The starting design is a 114-residue nanobody modelled against a glyoxalase. Every structure and binding outcome here is a computer prediction, not a measurement.

Target: MDIKLELVAVPVTDVDRAKAFYERVGFHADHDVTVSEEIRFVQLTPPGSACSIALGKGLTRMAPGSLDNMQVVVEDIEEAHADLRARGIEVTEIMDMPWGSFVYFSDPDGNGWAVQQTKPRTAR

Starting nanobody: QVQLVESGGGLVQAEGSLRLSCLVSGDTSYAYSMGWYRQAPGKQREFVARIYYDGLKNYADSVRGRFTISKDNSKKTLYLQMGSLQPEDTAVYYCRLDSLGTYWGQGTQVTVSS

Folding the sequences together gives this model.
């Protein structure tokens, strides 16, 4: 059986604010549909990812800002760090760990993200 | 083996101030953030504030401008300075540390009377 993670709900208080934030990070908004006054669904996909995130009303029982340590991988953490900063995203400095290099950021509701390079950084 | 112990909670009048402390013990070699969360009666636990290892801070909108997160590495202590407190800030406040795993304190009660 081949199983792929397809979609992860990210709990937010303000869907438009969160959508704008994730678009600024570089995610592409594939869908933005208002189903009813109580339900809205916004799907965003990171560049090169098969998995997407969903924002919206009525999608999840998780408290806004309660999702943490959502993780994406990149080929070059230094390029990613510089690109995120150029986009106006508040990101940490690069942290080196035995299993990779990381930068961290949070969305406006406090949902936490990590960007990881799994290959060792080139010495500078 | 990380342990977190909160203190500084109590009863305070509306518009008052409190400072919460969280004493950290154990191995924090890979800790990347610490934060405060709260849970009011009948509600889910919610994010309040976070400080990353390099000093980057993040706040929930409901507390931005009123609360300040900080840390003192020499004392291994995380702080939450709470100002302009309102009855809706009444909750149990939990310290959290994120590392190889997630660690929680036992919580400290903050009660804001009108």
């Amino acid at each position: 059986m081949d199983i792929k993670l397809e979609l992860v709900a990210v709990p937010v208080t303000d869907v438009d604010r969160a959508k704008a934030f994730y678009e600024r990070v570089g995610f592409h908004a594939d869908h933005d549909v208002t189903v009813s006054e109580e339900i809205r669904f916004v799907q965003l996909t990171p560049p090169g990812s098969a998995c997407s995130i969903a924002l919206g009303k009525g999608l999840t029982r998780m408290a806004p800002g309660s999702l943490d340590n959502m993780q994406v991988v990149v080929e070059d953490i230094e390029e990613a760090h510089a690109d995120l900063r150029a986009r106006g995203i508040e990101v940490t400095e690069i942290m080196d760990m035995p299993w990779g290099s990381f930068v961290y950021f949070s969305d406006p509701d406090g949902n936490g993200w990590a960007v990881q390079q799994t290959k060792p950084r080139t010495a500078r | 083996q990380v342990q977190l112990v909160e203190s500084g909670g109590g009863l305070v009048q509306a518009e008052g101030s409190l400072r919460l402390s969280c004493l950290v013990s154990g191995d924090t070699s890979y800790a990347y953030s610490m934060g405060w969360y709260r849970q009011a009666p009948g509600k889910q636990r919610e994010f309040v504030a976070r400080i990353y290892y390099d000093g980057l801070k993040n706040y929930a909108d409901s507390v931005r401008g009123r609360f300040t997160i900080s840390k003192d590495n020499s004392k291994k202590t995380l702080y939450l300075q709470m100002g302009s407190l309102q009855p809706e800030d009444t909750a149990v406040y939990y310290c959290r540390l994120d590392s190889l795993g997630t660690y929680w304190g036992q919580g400290t009660q903050v009660t804001v009377s009108s």

Residues are numbered sequentially along each chain, not by an antibody scheme. The nanobody's CDR2 lies against target residues Glu90 to Met95 and the strand carrying Tyr104 to Ser106. CDR1 and CDR3 both reach target Trp99, and CDR3's Arg96 forms a salt bridge with target Asp68. In the framework, Phe47 rests on target Gly110 and Asp61 pairs with target Arg17.

Each mutation is in the nanobody, and each mutant is built on and compared with the incumbent, the best design so far.

## Mutant 1

Leu56, in CDR2, packs against target Glu90, Val91 and Thr92. Does p.Leu56Met lose predicted affinity?

Result: No, it is preserved, and the incumbent stays. Methionine covers the same residues, probably because it is similarly long and hydrophobic, although binder Tyr52 loses its hydrogen bond to the target's Phe105 backbone.

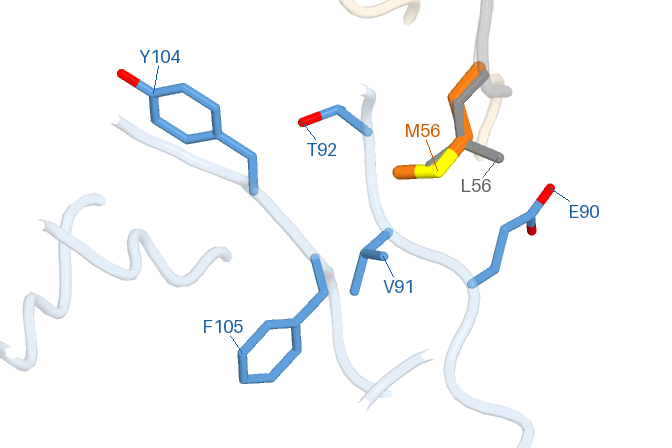
p.Leu56Met near target Glu90, Val91, Thr92, Tyr104 and Phe105, with the old side chain gray, the new one orange and target residues blue. Only one of the repeated predictions is pictured each time, with dashes for its possible hydrogen bonds; the text goes by what most predictions agree on, which may be fewer bonds.

## Mutant 2

Ala31, in CDR1, only grazes target Met95. True or false: p.Ala31Val is predicted to outperform the incumbent.

Result: False, it underperforms and is dropped. Valine also just grazes Met95, so the contacts do not explain the loss.

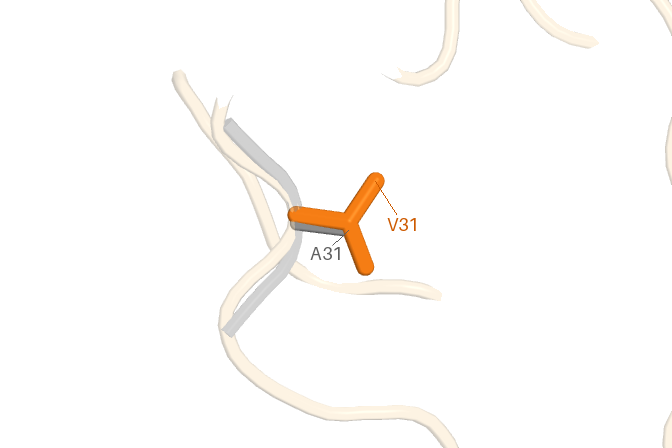
p.Ala31Val, with no target residue close enough to draw.

## Mutant 3

Tyr59, in CDR2, has no stable contact with the target. Does p.Tyr59Phe increase, decrease or leave unchanged the predicted binding?

Result: Essentially unchanged, so Tyr59 stays. Phenylalanine merely brushes target Pro108, suggesting that the hydroxyl contributes little here.

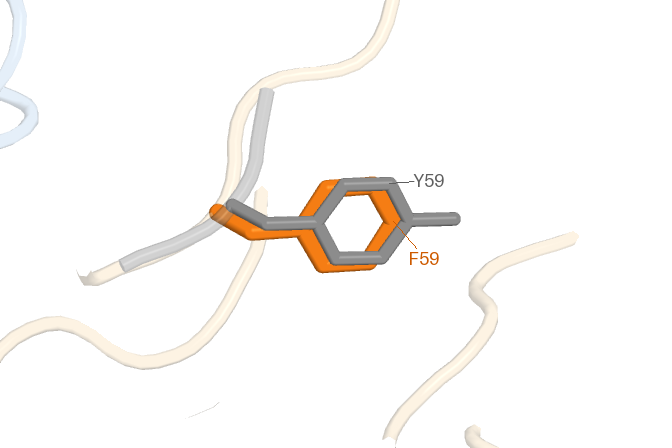
p.Tyr59Phe, with no target residue within drawing range.

## Mutant 4

Asp54, in CDR2, packs on target Thr92 and hydrogen-bonds to the backbone of Glu93, close to that residue's negative charge. Is p.Asp54Asn an upgrade for predicted binding?

Result: No, it is a large downgrade and is discarded. The mutant has no reliable modelled pose. The carboxylate may anchor the backbone contact or shape the loop, outweighing any repulsion.

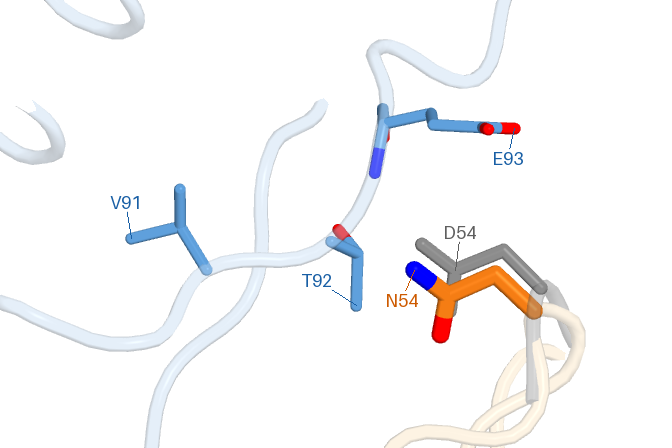
p.Asp54Asn beside target Val91, Thr92 and Glu93.

## Mutant 5

Asn58, in CDR2, makes only glancing contact with target Ser106. Should we worry that p.Asn58Val might wreck binding?

Result: No, it is predicted to enhance binding, and this mutant becomes the incumbent. Valine packs against Ser106. Its compact, branched side chain probably fits this surface better than a polar amide does.

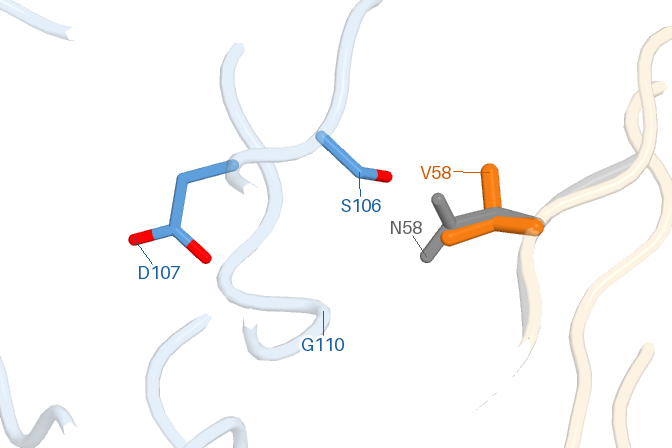
p.Asn58Val beside target Ser106, Asp107 and Gly110.

## Mutant 6

Tyr30, in CDR1, rests on target Met97, Pro98 and Trp99. Does p.Tyr30Gly lose predicted affinity?

Result: Yes, and Tyr30 stays. Glycine only skims target Met95 and Met97. Removing the ring likely uncovers a hydrophobic patch and may also loosen the loop.

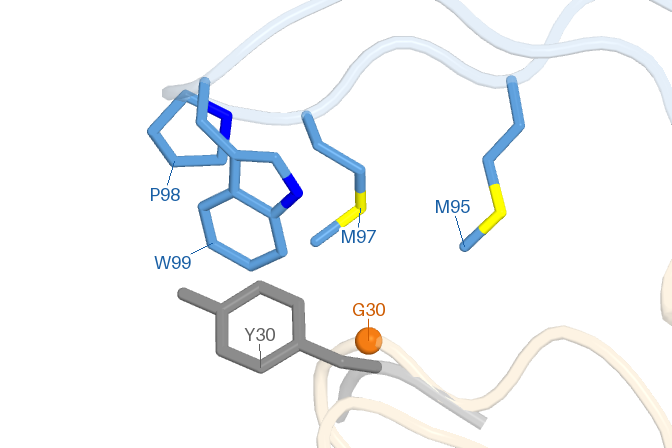
p.Tyr30Gly near target Met95, Met97, Pro98 and Trp99.

## Mutant 7

Tyr52, in CDR2, packs on target Thr92 and Tyr104 and hydrogen-bonds to Ser106 and the Phe105 backbone. True or false: p.Tyr52Phe would beat the incumbent in predicted binding.

Result: False, it falls short and is dropped. The ring packs against all these residues but cannot hydrogen-bond. Binder Arg50 also loses its bonds to target Ser106 and Gly110, pairing with Asp68 instead. New contacts elsewhere do not compensate, suggesting that the hydroxyl organizes this polar network.

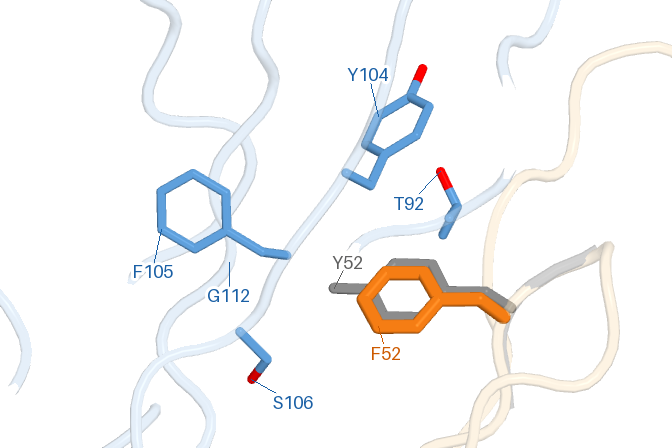
p.Tyr52Phe among target Thr92, Tyr104, Phe105, Ser106 and Gly112.

## Mutant 8

Asp98, in CDR3, sits near the equally negative target Asp68. Classify predicted binding with p.Asp98Asn as increased, decreased or unchanged.

Result: Increased, giving a new incumbent that carries p.Asn58Val + p.Asp98Asn. Asparagine hydrogen-bonds to Asp68, and binder Asp54 gains packing against target Glu93. The gain likely comes from replacing a repelling charge with a hydrogen-bond donor of similar size.

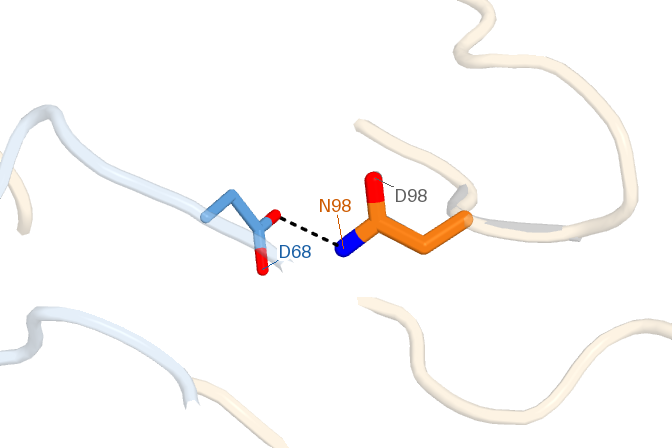
p.Asp98Asn beside target Asp68.

## Mutant 9

Leu100, in CDR3, leans on target Trp99. Is p.Leu100Val a predicted upgrade?

Result: No, it is a sideways move, so Leu100 stays. Valine still reaches Trp99, and minor packing losses elsewhere have little apparent cost. A smaller hydrophobic side chain seems sufficient.

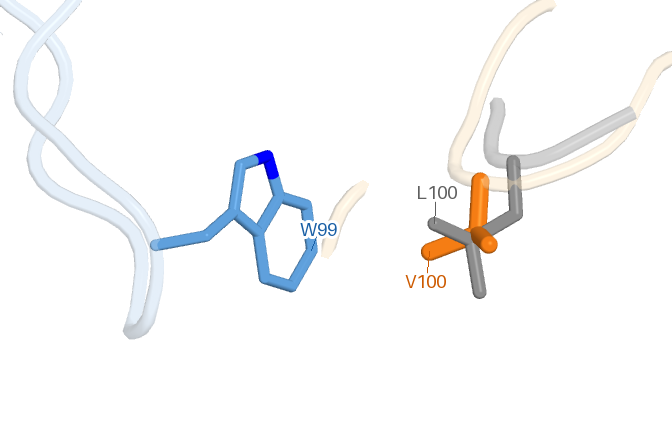
p.Leu100Val beside target Trp99.

## Mutant 10

Arg50, in CDR2, hydrogen-bonds to target Ser106 and the Gly110 backbone. Is there reason to fear that p.Arg50Lys harms binding?

Result: No, predicted binding is about the same, and the incumbent stands. Lysine keeps those bonds, packs on Gly110 and adds a salt bridge to target Asp68, with no net benefit. Either long, positive donor appears to suit the site.

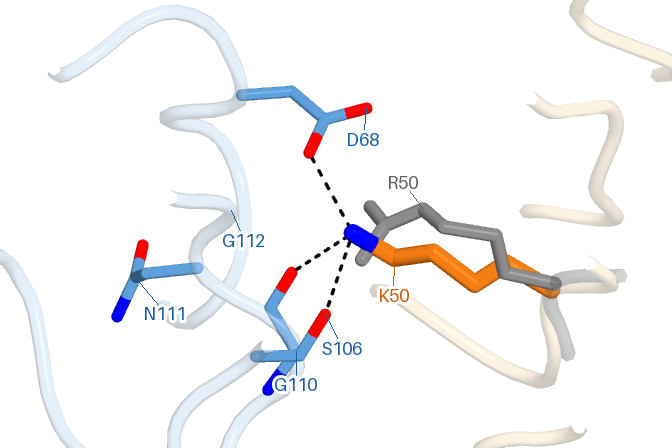
p.Arg50Lys among target Asp68, Ser106, Gly110, Asn111 and Gly112.

## Mutant 11

The incumbent's Leu56 spans target Glu90, Val91 and Thr92. Does p.Leu56Val give up predicted affinity?

Result: Yes, and it is set aside. Valine keeps Glu90 and Thr92 but misses Val91, probably because it is shorter than leucine or methionine. Contacts also shift elsewhere, with binder Tyr37 replacing Asn98 as a hydrogen-bond partner of target Asp68.

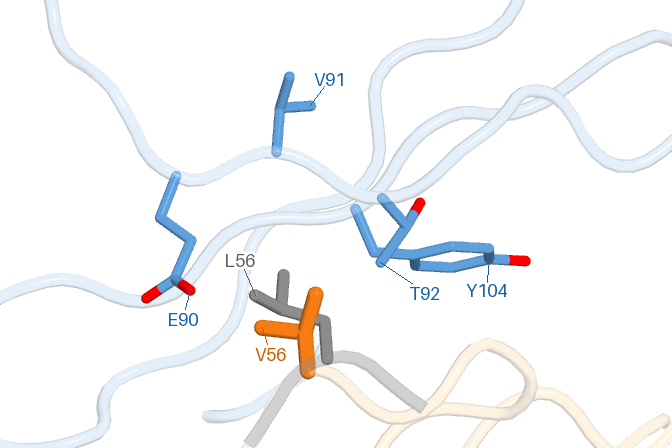
p.Leu56Val near target Glu90, Val91, Thr92 and Tyr104.

## Mutant 12

Tyr53, in CDR2, packs on target Thr92, Met95 and Tyr104, and hydrogen-bonds to Thr92 and the backbones of Glu93 and Met95. True or false: p.Tyr53Pro is predicted to outdo the incumbent.

Result: False, it does worse and is dropped. Proline retains only the packing on Met95, and neighbouring Tyr52 loses its bond to target Phe105. Proline probably fills too little space and may distort the loop.

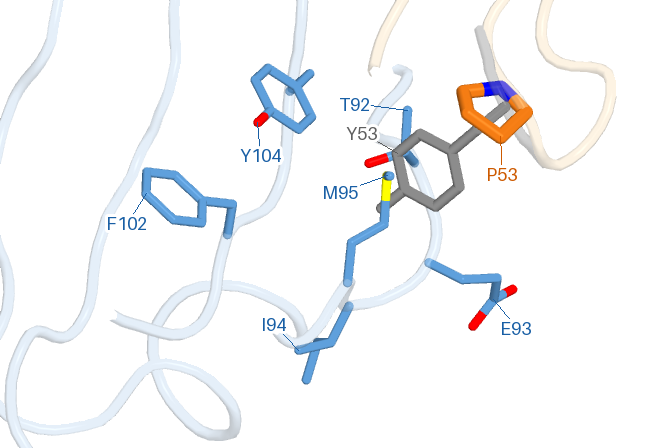
p.Tyr53Pro near target Thr92 to Met95, Phe102 and Tyr104.

## Mutant 13

Leu56 still covers target Glu90 to Thr92. With p.Leu56His, is predicted binding increased, decreased or unchanged?

Result: Decreased, so leucine stays. Histidine packs on Val91 and hydrogen-bonds to its backbone, but loses Glu90 and Thr92. Taken with the methionine and valine mutants, this suggests that covering the whole stretch matters more than adding a polar bond.

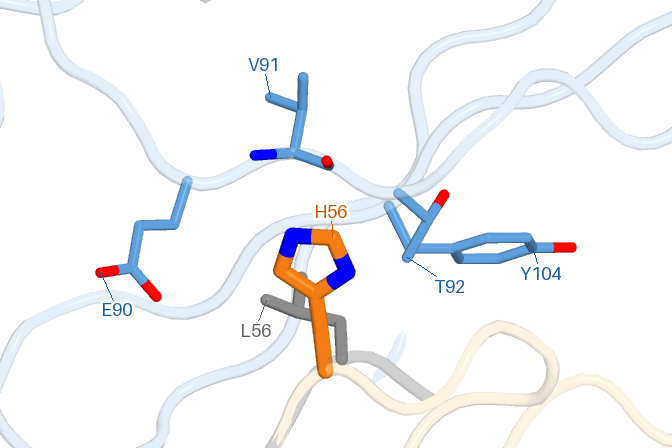
p.Leu56His near target Glu90, Val91, Thr92 and Tyr104.

## Mutant 14

Ala31 still just brushes target Met95. Is p.Ala31Val a predicted upgrade now that the incumbent carries Val58 and Asn98?

Result: No, it is about level and is not kept. Valine again makes only marginal contact. The contacts do not explain why it hurt earlier but not here, and in neither background does it help.

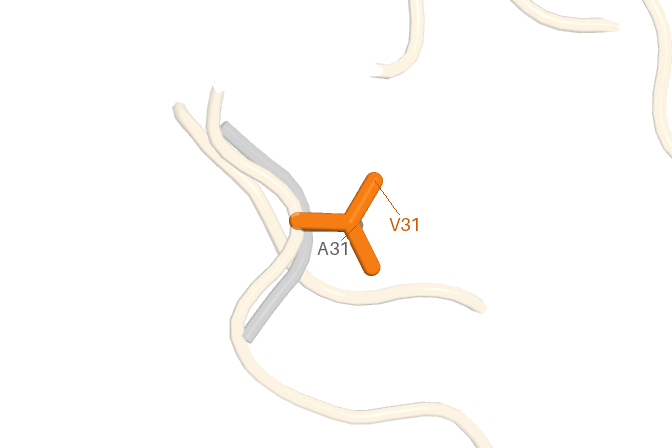
p.Ala31Val, again with no target residue near enough to show.

## Mutant 15

Arg50 donates hydrogen bonds to target Ser106 and the Gly110 backbone. Should p.Arg50Met worry us?

Result: Yes, predicted binding worsens sharply, and Arg50 stays. No trustworthy pose emerges. Methionine is long but lacks the charge and donor groups that arginine and lysine share, which are probably what this site requires.

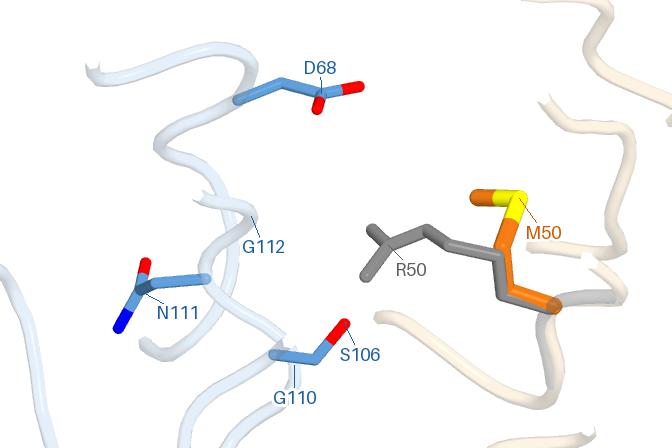
p.Arg50Met laid onto the earlier design's pose, near target Asp68, Ser106 and Gly110 to Gly112.

## Mutant 16

Tyr52 sets its ring against target Thr92 and Tyr104 while hydrogen-bonding to Phe105 and Ser106. Does p.Tyr52Lys lose predicted affinity?

Result: Yes, a great deal, and it is discarded. The mutant cannot be placed on the target with confidence. Since phenylalanine costs less, the ring seems to matter as well as the hydroxyl, and a positive charge near binder Arg50 may add to the penalty.

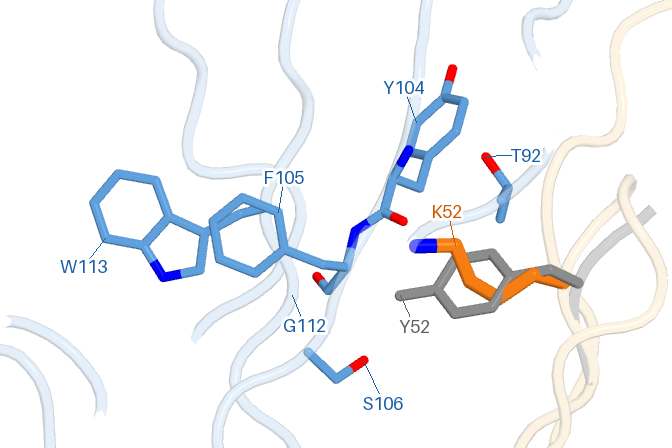
p.Tyr52Lys laid onto the earlier design's pose, near target Thr92, Tyr104 to Ser106, Gly112 and Trp113.

## Mutant 17

Tyr53 packs on target Thr92, Met95 and Tyr104, with hydrogen bonds to Thr92, Glu93 and Met95. True or false: p.Tyr53Phe would surpass the incumbent in predicted binding.

Result: True, and it becomes the incumbent. Phenylalanine keeps all the packing without the hydrogen bonds. Those bonds may not repay the cost of stripping water from the hydroxyl. Given proline's loss, the ring appears to be the useful part.

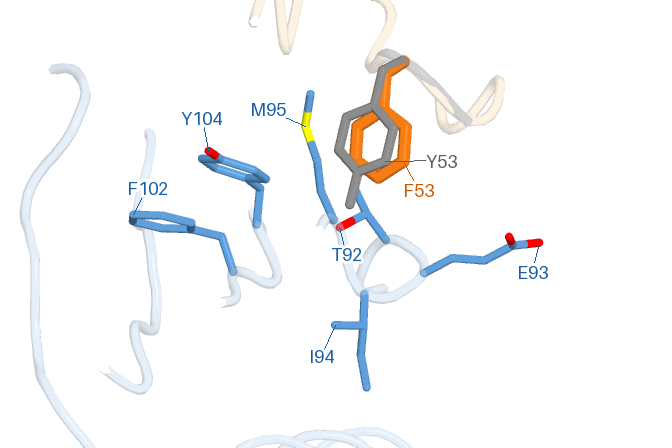
p.Tyr53Phe near target Thr92 to Met95, Phe102 and Tyr104.

## Mutant 18

Asn98 hydrogen-bonds to target Asp68. Does the reversion p.Asn98Asp raise, lower or preserve predicted binding?

Result: It lowers it, so Asn98 stays. The restored aspartate makes no lasting target contact, consistent with losing a donor and being repelled by Asp68.

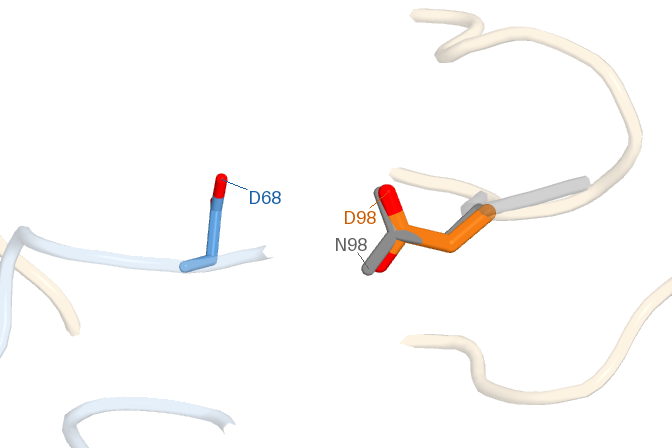
p.Asn98Asp beside target Asp68.

## What the target wants

The best design carries p.Tyr53Phe + p.Asn58Val + p.Asp98Asn. It is predicted to bind far better than the start, with a confidently modelled interface.

Final nanobody: QVQLVESGGGLVQAEGSLRLSCLVSGDTSYAYSMGWYRQAPGKQREFVARIYFDGLKVYADSVRGRFTISKDNSKKTLYLQMGSLQPEDTAVYYCRLNSLGTYWGQGTQVTVSS

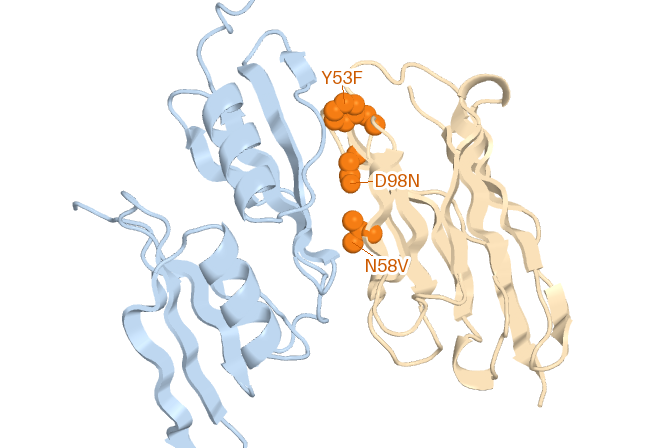
The final complex, with the target pale blue, the nanobody pale orange and side chains that differ from the start as orange spheres.

The predictions favor an interface carried mainly by CDR2. Binder position 50 needs a positive donor, arginine or lysine, for target Ser106 and Gly110. Position 52 prefers tyrosine, with both ring and hydroxyl, whereas 53 prefers phenylalanine against target Thr92, Met95 and Tyr104. Aspartate belongs at 54 despite nearby target Glu93. Position 56 suits leucine or methionine spanning target Glu90 to Thr92, and 58 suits valine against target Ser106.

Outside CDR2, the predictions favor Tyr30 over target Pro98 and Trp99, leucine or valine at 100, and a neutral amide at 98 facing target Asp68. The substitutions tried at 31 and 59 offer no gain.

The changes to avoid most, by these predictions, are methionine at 50, lysine at 52 and asparagine at 54. Also disfavored are losing the ring at 30 or 53, removing the hydroxyl at 52, valine or histidine at 56, and a negative charge at 98.